# Side-chain replacements in a minibinder against ArsC

A phenylalanine on a surface loop, flanked by acidic residues on one side and a proline and lysine on the other, marks the site studied here on the arsenate reductase ArsC from Actinomycetes. The binder is a 64-residue, three-helix miniprotein. All structures and binding effects described here are computed predictions, not laboratory measurements.

Target sequence: MAKRVPEVLFVCVHNAGRSQMAAALTRHYASTALHIRTGGSDPGSRIQPEVVAAMKDIGLSLDEEFPKPLTDDILAAADVVITMGCGDRCPYLPGKRYEDWPVGDPDGAPAEQVAAIRDDIDHRVRALLTSLLPDQPLPPPRTP

Starting binder: NDSEAYRIMDDLAQDNYEDEEEVEEQLEKLKEWVEEQGNEEYREVFRRLRRRVLRWLRRRRRRR

Co-folded model of the target and the binder:
């Protein structure tokens, strides 16, 4: 029996690159099957323009997103926590599924490297969703 | 109340609401919070989220 929609939290340092790409890809594949949260341990002032461009290249918009801090209430409510380069700044709470994704940092990187980081994150998102939603087939990865 | 605003931002971006009353309440709460911040970037994001919600409302009303 389904109880409630799982909450998946993506965290990086600035909530302006890695976590935003992961969240957008997850939303594209999972739609309303998961509630997706994002946060940063030290949020930036805007989403990185090179990240906006890389996601637009595959037809995904970040227009409705903005960097936000990770708050205690949002962390406490998460079922799955994905960290991407925030190190020890995300407190560990028992009873949650934690994964650390060692993906590259797109900040200041050339467009080709940002695209490679996006594609690495896409691969990891697809694997996560196969585990979380085993009965939901995924469409093929989006390409430029 | 910042956690609530951040949760609403995520929910509105993902269409995480069940009916018109819920989404209108969420928009109003976020609008009030955004006005308190005095931040043009938050105002811009709010306008984009509001457009997304209006598209959702138009689709829902056509199906009644």
């Amino acid at each position: 029996m389904a109880k409630r929609v799982p909450e998946v939290l993506f965290v990086c340092v600035h909530n302006a690159g890695r976590s935003q790409m992961a969240a957008a890809l997850t939303r594209h594949y999972a739609s309303t099957a998961l509630h997706i949260r994002t946060g940063g341990s030290d949020p930036g002032s805007r989403i990185q323009p090179e990240v906006v461009a890389a996601m637009k290249d595959i037809g995904l918009s970040l227009d409705e997103e903005f960097p936000k801090p990770l708050t205690d209430d949002i962390l406490a409510a998460a079922d799955v926590v994905i960290t991407m380069g925030c190190g020890d700044r995300c407190p560990y709470l028992p009873g949650k599924r934690y994964e650390d994704w060692p993906v590259g940092d797109p900040d200041g990187a050339p467009a080709e490297q940002v695209a490679a980081i996006r594609d690495d994150i896409d691969h990891r998102v697809r694997a996560l969703l196969t585990s979380l939603l085993p009965d939901q087939p995924l469409p093929p990865p989006r390409t430029p | 109340n910042d956690s609530e605003a951040y949760r609403i931002m995520d929910d509105l971006a993902q269409d995480n609401y069940e009916d018109e009353e819920e989404v209108e309440e969420q928009l109003e709460k976020l609008k009030e919070w955004v006005e308190e911040q005095g931040n043009e970037e938050y105002r811009e994001v709010f306008r984009r989220l509001r457009r997304r919600v209006l598209r959702w409302l138009r689709r829902r009303r056509r199906r009644r």

Initially, binder helix 1 lies along target Arg37 and Lys68 to Thr71, the following loop reaches target His35, and helix 3 covers target Asp63 to Phe66. Replacements always refer to the binder. Each round modifies the working design, the best so far, and is compared with it.

Round 1. Gln14Gly in helix 1 and Asn16Tyr in the loop alter contacts with target Arg27, His35 and Ile36. In helix 3, Glu41Tyr replaces a residue against target Phe66, and Arg52Tyr one salt-bridged to target Glu64. The variant ranks higher and becomes the working design. Tyr16 packs on target Thr32 and His35 and hydrogen-bonds to Arg27 and the Ile36 backbone, taking over the backbone bond of Gln14. Tyr41 bonds to the target's Pro67 backbone, while Tyr52 only packs on Glu64. Tyrosine's combination of ring and hydroxyl may explain the gain, though no replacement is isolated.

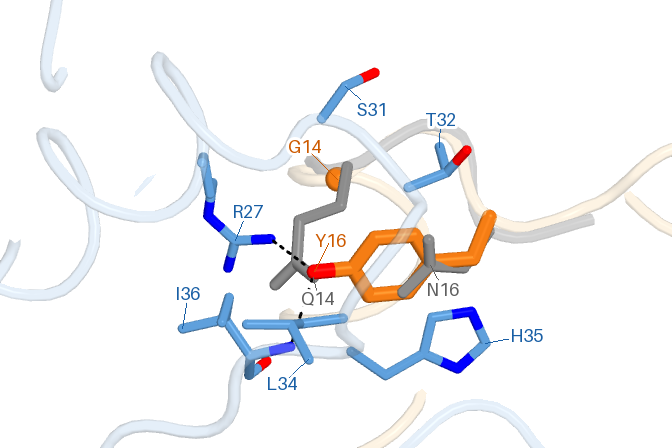
Asn16Tyr and Gln14Gly near target Arg27, His35 and Ile36, with old side chains gray, new ones orange and target residues blue. Here and below, any dashes link polar atoms that lie close in one sampled model; only those that persist from model to model count as bonds in the text.

Round 2. Met9Leu changes a helix 1 contact with target Lys68, Gly14Ser a position grazing Arg27 and Thr32, and Tyr16Glu the ring against His35. Gln37Glu, in helix 2, alters a residue with no steady contact. The variant scores far below the working design and has no reliable docked arrangement. Losing the Tyr16 ring is one plausible cause.

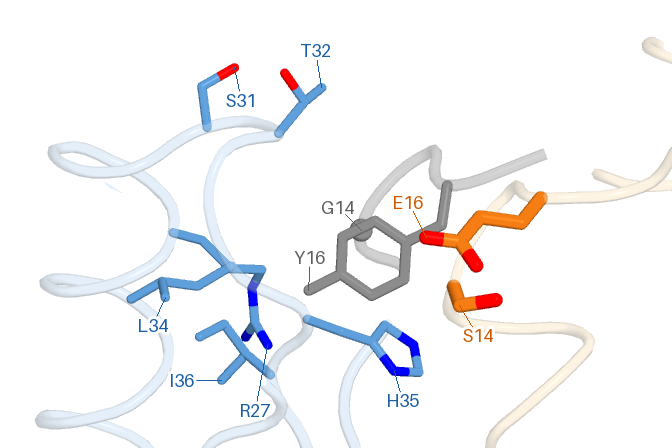
Tyr16Glu and Gly14Ser beside target Arg27, Thr32 and His35.

Round 3. Asp10Ser and Asp11Glu change the helix 1 salt bridges to target Lys68 and Arg37, respectively. Tyr16Trp enlarges the ring on target His35, and Tyr52Gln removes the one on Glu64. The combination is predicted to weaken binding greatly, leaving the binder's placement uncertain. Serine cannot supply the charge that pairs with Lys68, which may contribute.

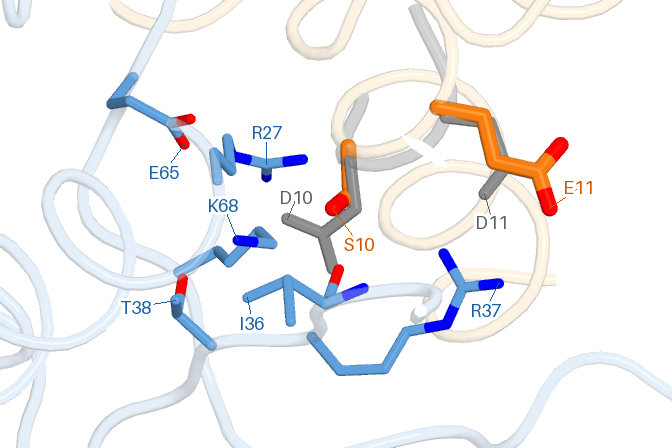
Asp10Ser and Asp11Glu near target Arg37 and Lys68, superimposed on the working design's pose.

Round 4. In helix 1, Tyr6Trp changes the ring on target Lys68, Pro69 and Thr71, Arg7Lys the partner of target Glu7, and Asp10Arg the partner of Lys68. Tyr16Asn restores the original loop residue beside target His35. This set ranks much lower, and no dependable complex emerges. An arginine between target Arg37 and Lys68 would probably be repelled.

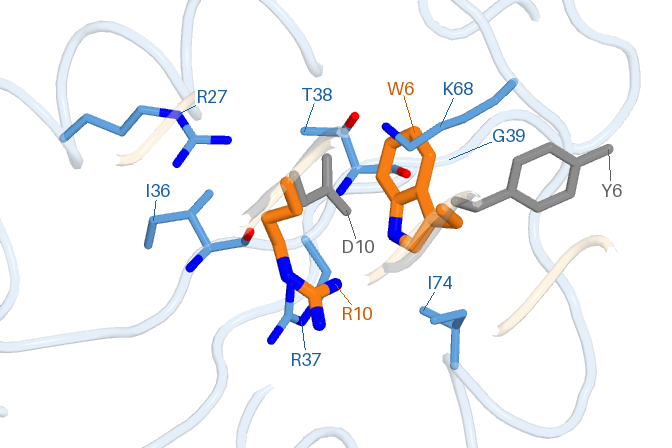
Tyr6Trp and Asp10Arg near target Arg37 and Lys68, overlaid on the working design's pose.

Round 5. Ser3Gln lengthens a helix 1 residue hydrogen-bonded to target Thr71, and Gly14Gln restores a side chain near Arg27. Tyr41Gln and Val45Ile alter helix 3 contacts with target Pro67 and Phe66. The variant comes out far behind in the prediction. With no trustworthy pose, contacts cannot explain why.

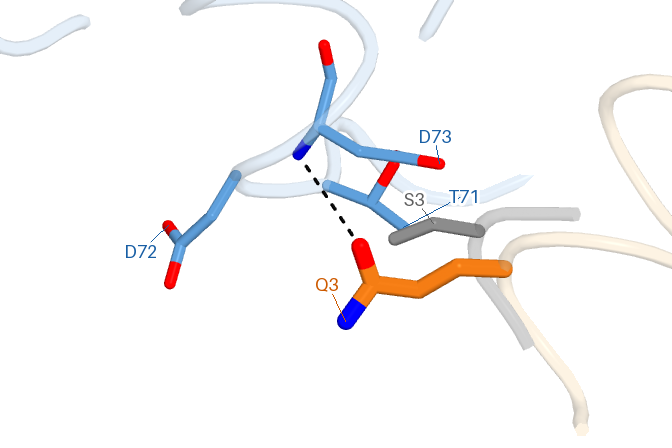
Ser3Gln beside target Thr71 and Asp73.

Round 6. Met9His replaces the methionine on target Lys68, and Tyr42Glu a helix 3 residue that only brushes Pro69. The pair scores far below the working design. His9 hydrogen-bonds to target Glu65 and packs on Phe66, but Glu42 makes no lasting contact. Binder Arg7 loses its bridge to target Glu7, and Tyr6 leaves Thr71, suggesting that helix 1 shifts unfavorably.

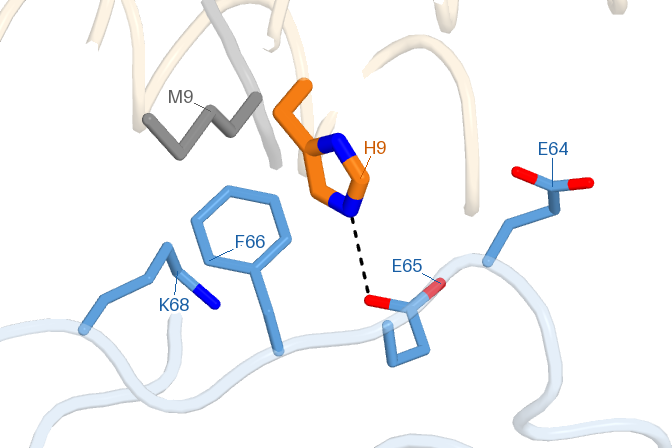
Met9His near target Glu65, Phe66 and Lys68.

Round 7. Tyr16Phe removes the hydroxyl from a residue bonded to target Arg27 and Ile36. Leu49Tyr, Tyr52Lys and Arg55Gln change helix 3 residues around target Glu64, with Leu49 also touching Phe66. Predicted binding weakens sharply. Phe16 still packs but forms no hydrogen bonds, and Gln55 loses contact. Tyr49 bonds to the target's Glu64 backbone and Lys52 bridges to its side chain. These gains may not offset the lost loop bonds and the broken bridge from binder Arg7 to target Glu7.

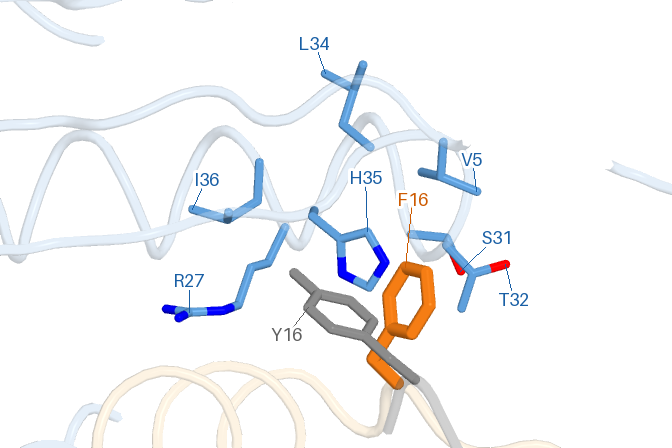
Tyr16Phe among target Val5, Thr32, His35 and Ile36.

Round 8. Tyr6Met replaces the ring over target Lys68, Pro69 and Thr71, while Asp10Glu lengthens the acid bridged to Lys68. The result ranks far lower, with no convincing binding mode. Since the charge is preserved, side-chain shape probably matters at one or both positions.

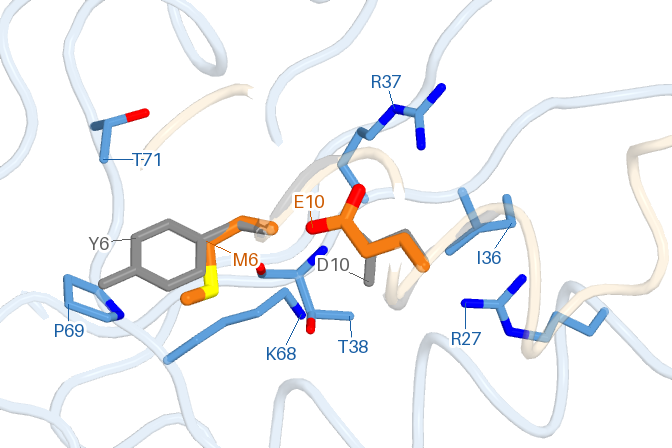
Asp10Glu and Tyr6Met near target Arg37, Lys68 and Pro69, superimposed on the working design's pose.

Round 9. Gly14Glu adds an acid where the binder skims target Arg27 and Thr32, and Tyr52Asn shortens the residue on Glu64. The variant falls far behind in the prediction and cannot be placed with confidence. Glu14 might crowd binder Tyr16, or Asn52 might fall short of target Glu64.

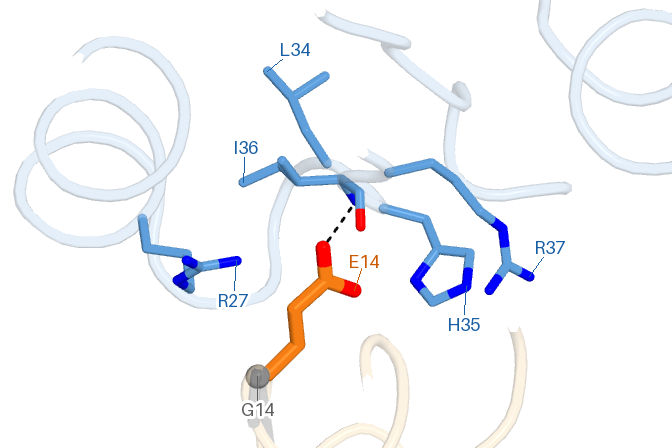
Gly14Glu near target Arg27, His35 and Ile36.

Round 10. Asp11Lys reverses the charge paired with target Arg37, and Ala13Gly removes a helix 1 methyl group touching Glu64. Together they are predicted to weaken binding severely, and the docking is unresolved. Lysine likely repels Arg37, while consecutive glycines may loosen the helix.

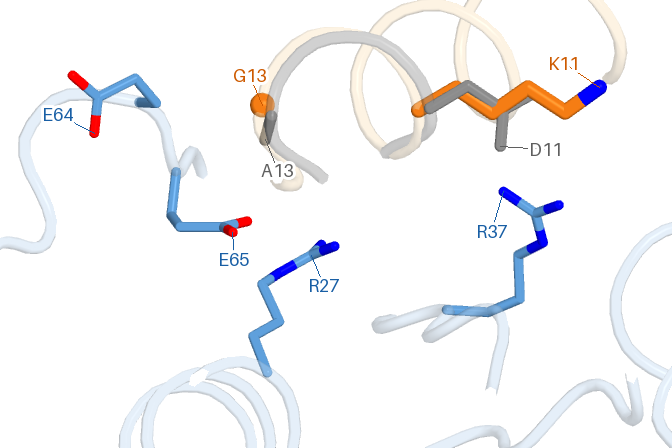
Ala13Gly and Asp11Lys near target Arg37 and Glu64, overlaid on the working design's pose.

Round 11. Arg7Asn removes the salt bridge to target Glu7, and Gly14Gln adds bulk near Arg27. Tyr16Trp and Tyr41Leu replace tyrosines bonded to the target's Ile36 and Pro67 backbones. The variant scores far below the working design. Asn7 hydrogen-bonds to target Arg37 and Asp73, and Gln14 regains the Ile36 bond. Trp16 packs broadly and Leu41 touches target Ser45, but neither forms a hydrogen bond. The extra packing apparently does not compensate for the polar contacts lost.

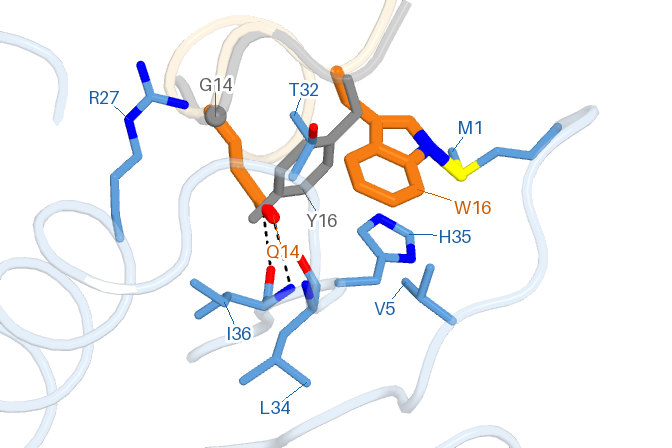
Tyr16Trp and Gly14Gln near target Arg27, Leu34, His35 and Ile36.

Round 12. Tyr41Leu removes the bond to the target's Pro67 backbone, and Arg43Glu reverses a helix 3 charge with no regular target contact. The pair ranks much lower. Leu41 rests on target Ser45, and Glu43 stays clear of the interface. The missing tyrosine is the likelier cause, although the charge reversal could affect the binder's fold.

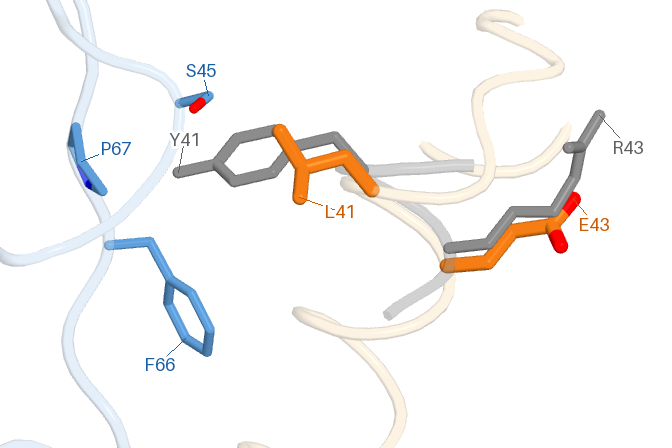
Tyr41Leu and Arg43Glu, with target Ser45, Phe66 and Pro67.

Round 13. Asp15Asn neutralizes a loop residue grazing target Thr32, and Tyr52Arg returns the original arginine to the position against Glu64. The variant comes out ahead in the prediction and becomes the working design. Arg52 both packs on and salt-bridges to Glu64, whereas Asn15 remains marginal. Binder Tyr16 trades its bond to target Arg27 for one to the Leu34 backbone, and binder Trp33 reaches Phe66. The restored charge pair probably helps, but neutralizing Asp15 may too.

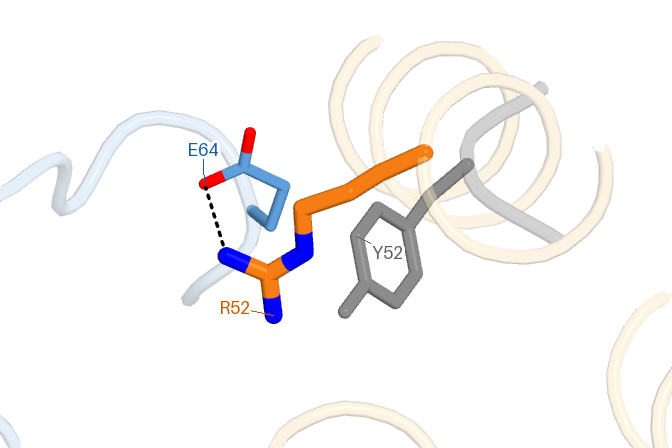
Tyr52Arg beside target Glu64.

Round 14. Asp10Glu lengthens the partner of target Lys68, and Val45Ile enlarges the residue on Glu64, Glu65 and Phe66. Tyr16Gln removes the ring on target His35, and Tyr41Gln the ring now packed on Arg46 and Phe66 and bonded to the Ile47 and Glu65 backbones. The set ranks far lower. Both glutamines find target backbone bonds, and Glu10 keeps its bridge while reaching Thr38. However, Ile45 loses target Glu65, and binder Arg7 loses its bonds to Glu7 and Arg37. Hydrogen bonding alone seems a poor substitute for the tyrosines.

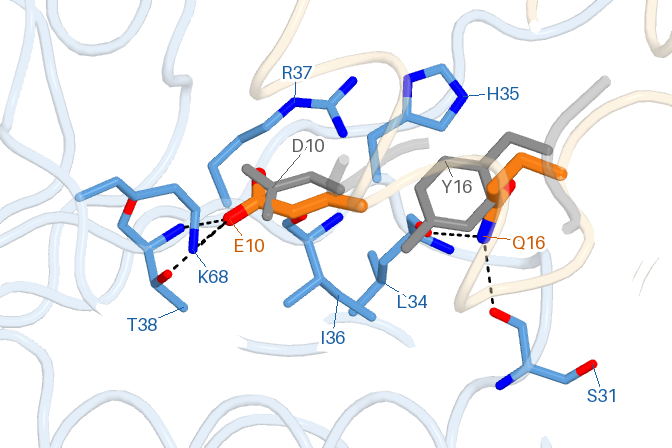
Tyr16Gln and Asp10Glu near target Leu34, His35, Thr38 and Lys68.

Round 15. Ser3Asn, Arg7Lys, Asp10Phe and Asp11Tyr change the helix 1 residues paired with target Thr71, Glu7, Lys68 and Arg37, respectively. Binding is predicted to be much weaker, with no credible pose. Uncharged rings probably cannot stand in for the aspartates on this basic patch.

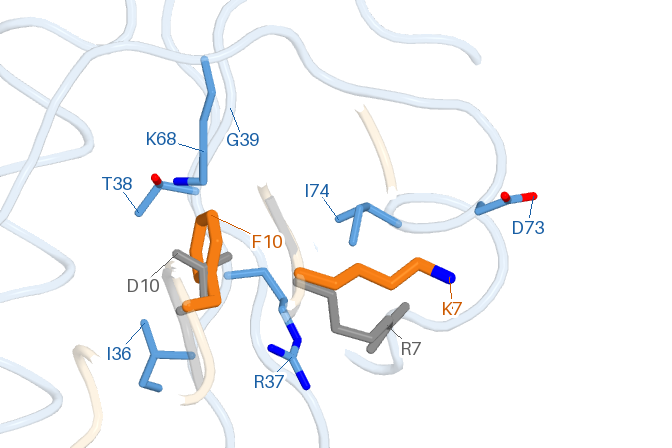
Asp10Phe and Arg7Lys near target Arg37, Lys68 and Ile74, superimposed on the working design's pose.

Round 16. Ser3Glu, Asp10Glu, Ala13His and Val45Ile enlarge residues touching target Thr71, Lys68, Arg27 and Phe66, respectively. The variant scores far below the working design. Glu10 bridges to target Arg37 and Lys68, His13 bonds to Glu65, and Ile45 packs much as valine did. Glu3, however, loses the Thr71 hydrogen bond and approaches the like-charged Asp73, while binder Arg7 loses its bond to the Arg37 backbone. Repulsion and added bulk may displace helix 1.

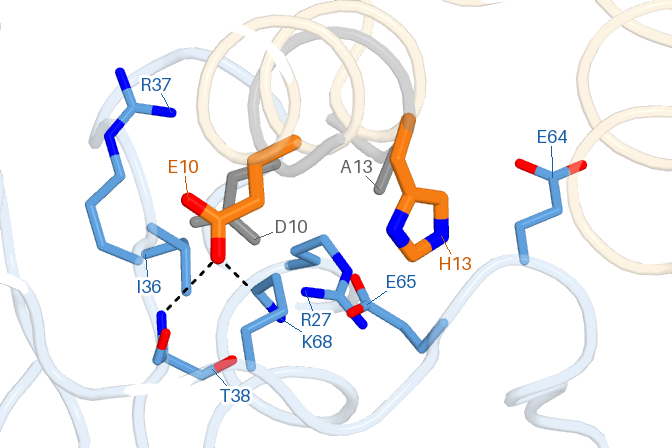
Asp10Glu and Ala13His near target Arg27, Arg37, Glu65 and Lys68.

The best design is that of round 13, which ranks far above the start and has a confidently predicted interface. It carries Gln14Gly, Asp15Asn, Asn16Tyr and Glu41Tyr, with Arg52 restored.

Final binder: NDSEAYRIMDDLAGNYYEDEEEVEEQLEKLKEWVEEQGNEYYREVFRRLRRRVLRWLRRRRRRR

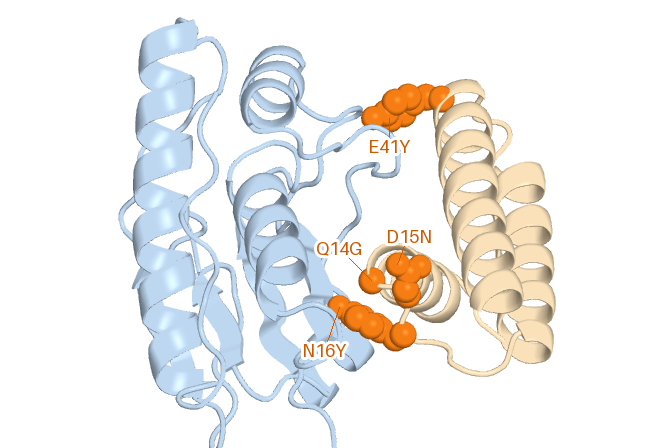
The final complex, with the target pale blue, the binder pale orange and side chains that differ from the start as orange spheres.

The predictions favor short acids at binder positions 10 and 11, facing target Lys68 and Arg37, and arginines at 7 and 52, facing target Glu7 and Glu64. They favor tyrosines at 16 and 41, where packing combines with bonds to the target backbone, and at 6, over target Pro69. Binder Met9, Trp33, Tyr41, Tyr42 and Val45 give target Phe66 a largely hydrophobic surround, while positions 3, 13 and 14 appear best kept small. Because replacements were always combined, these preferences are inferences. The predictions argue against placing like charges near the target's charged residues, adding bulk along helix 1, or giving up either the ring or the hydroxyl at positions 16 and 41.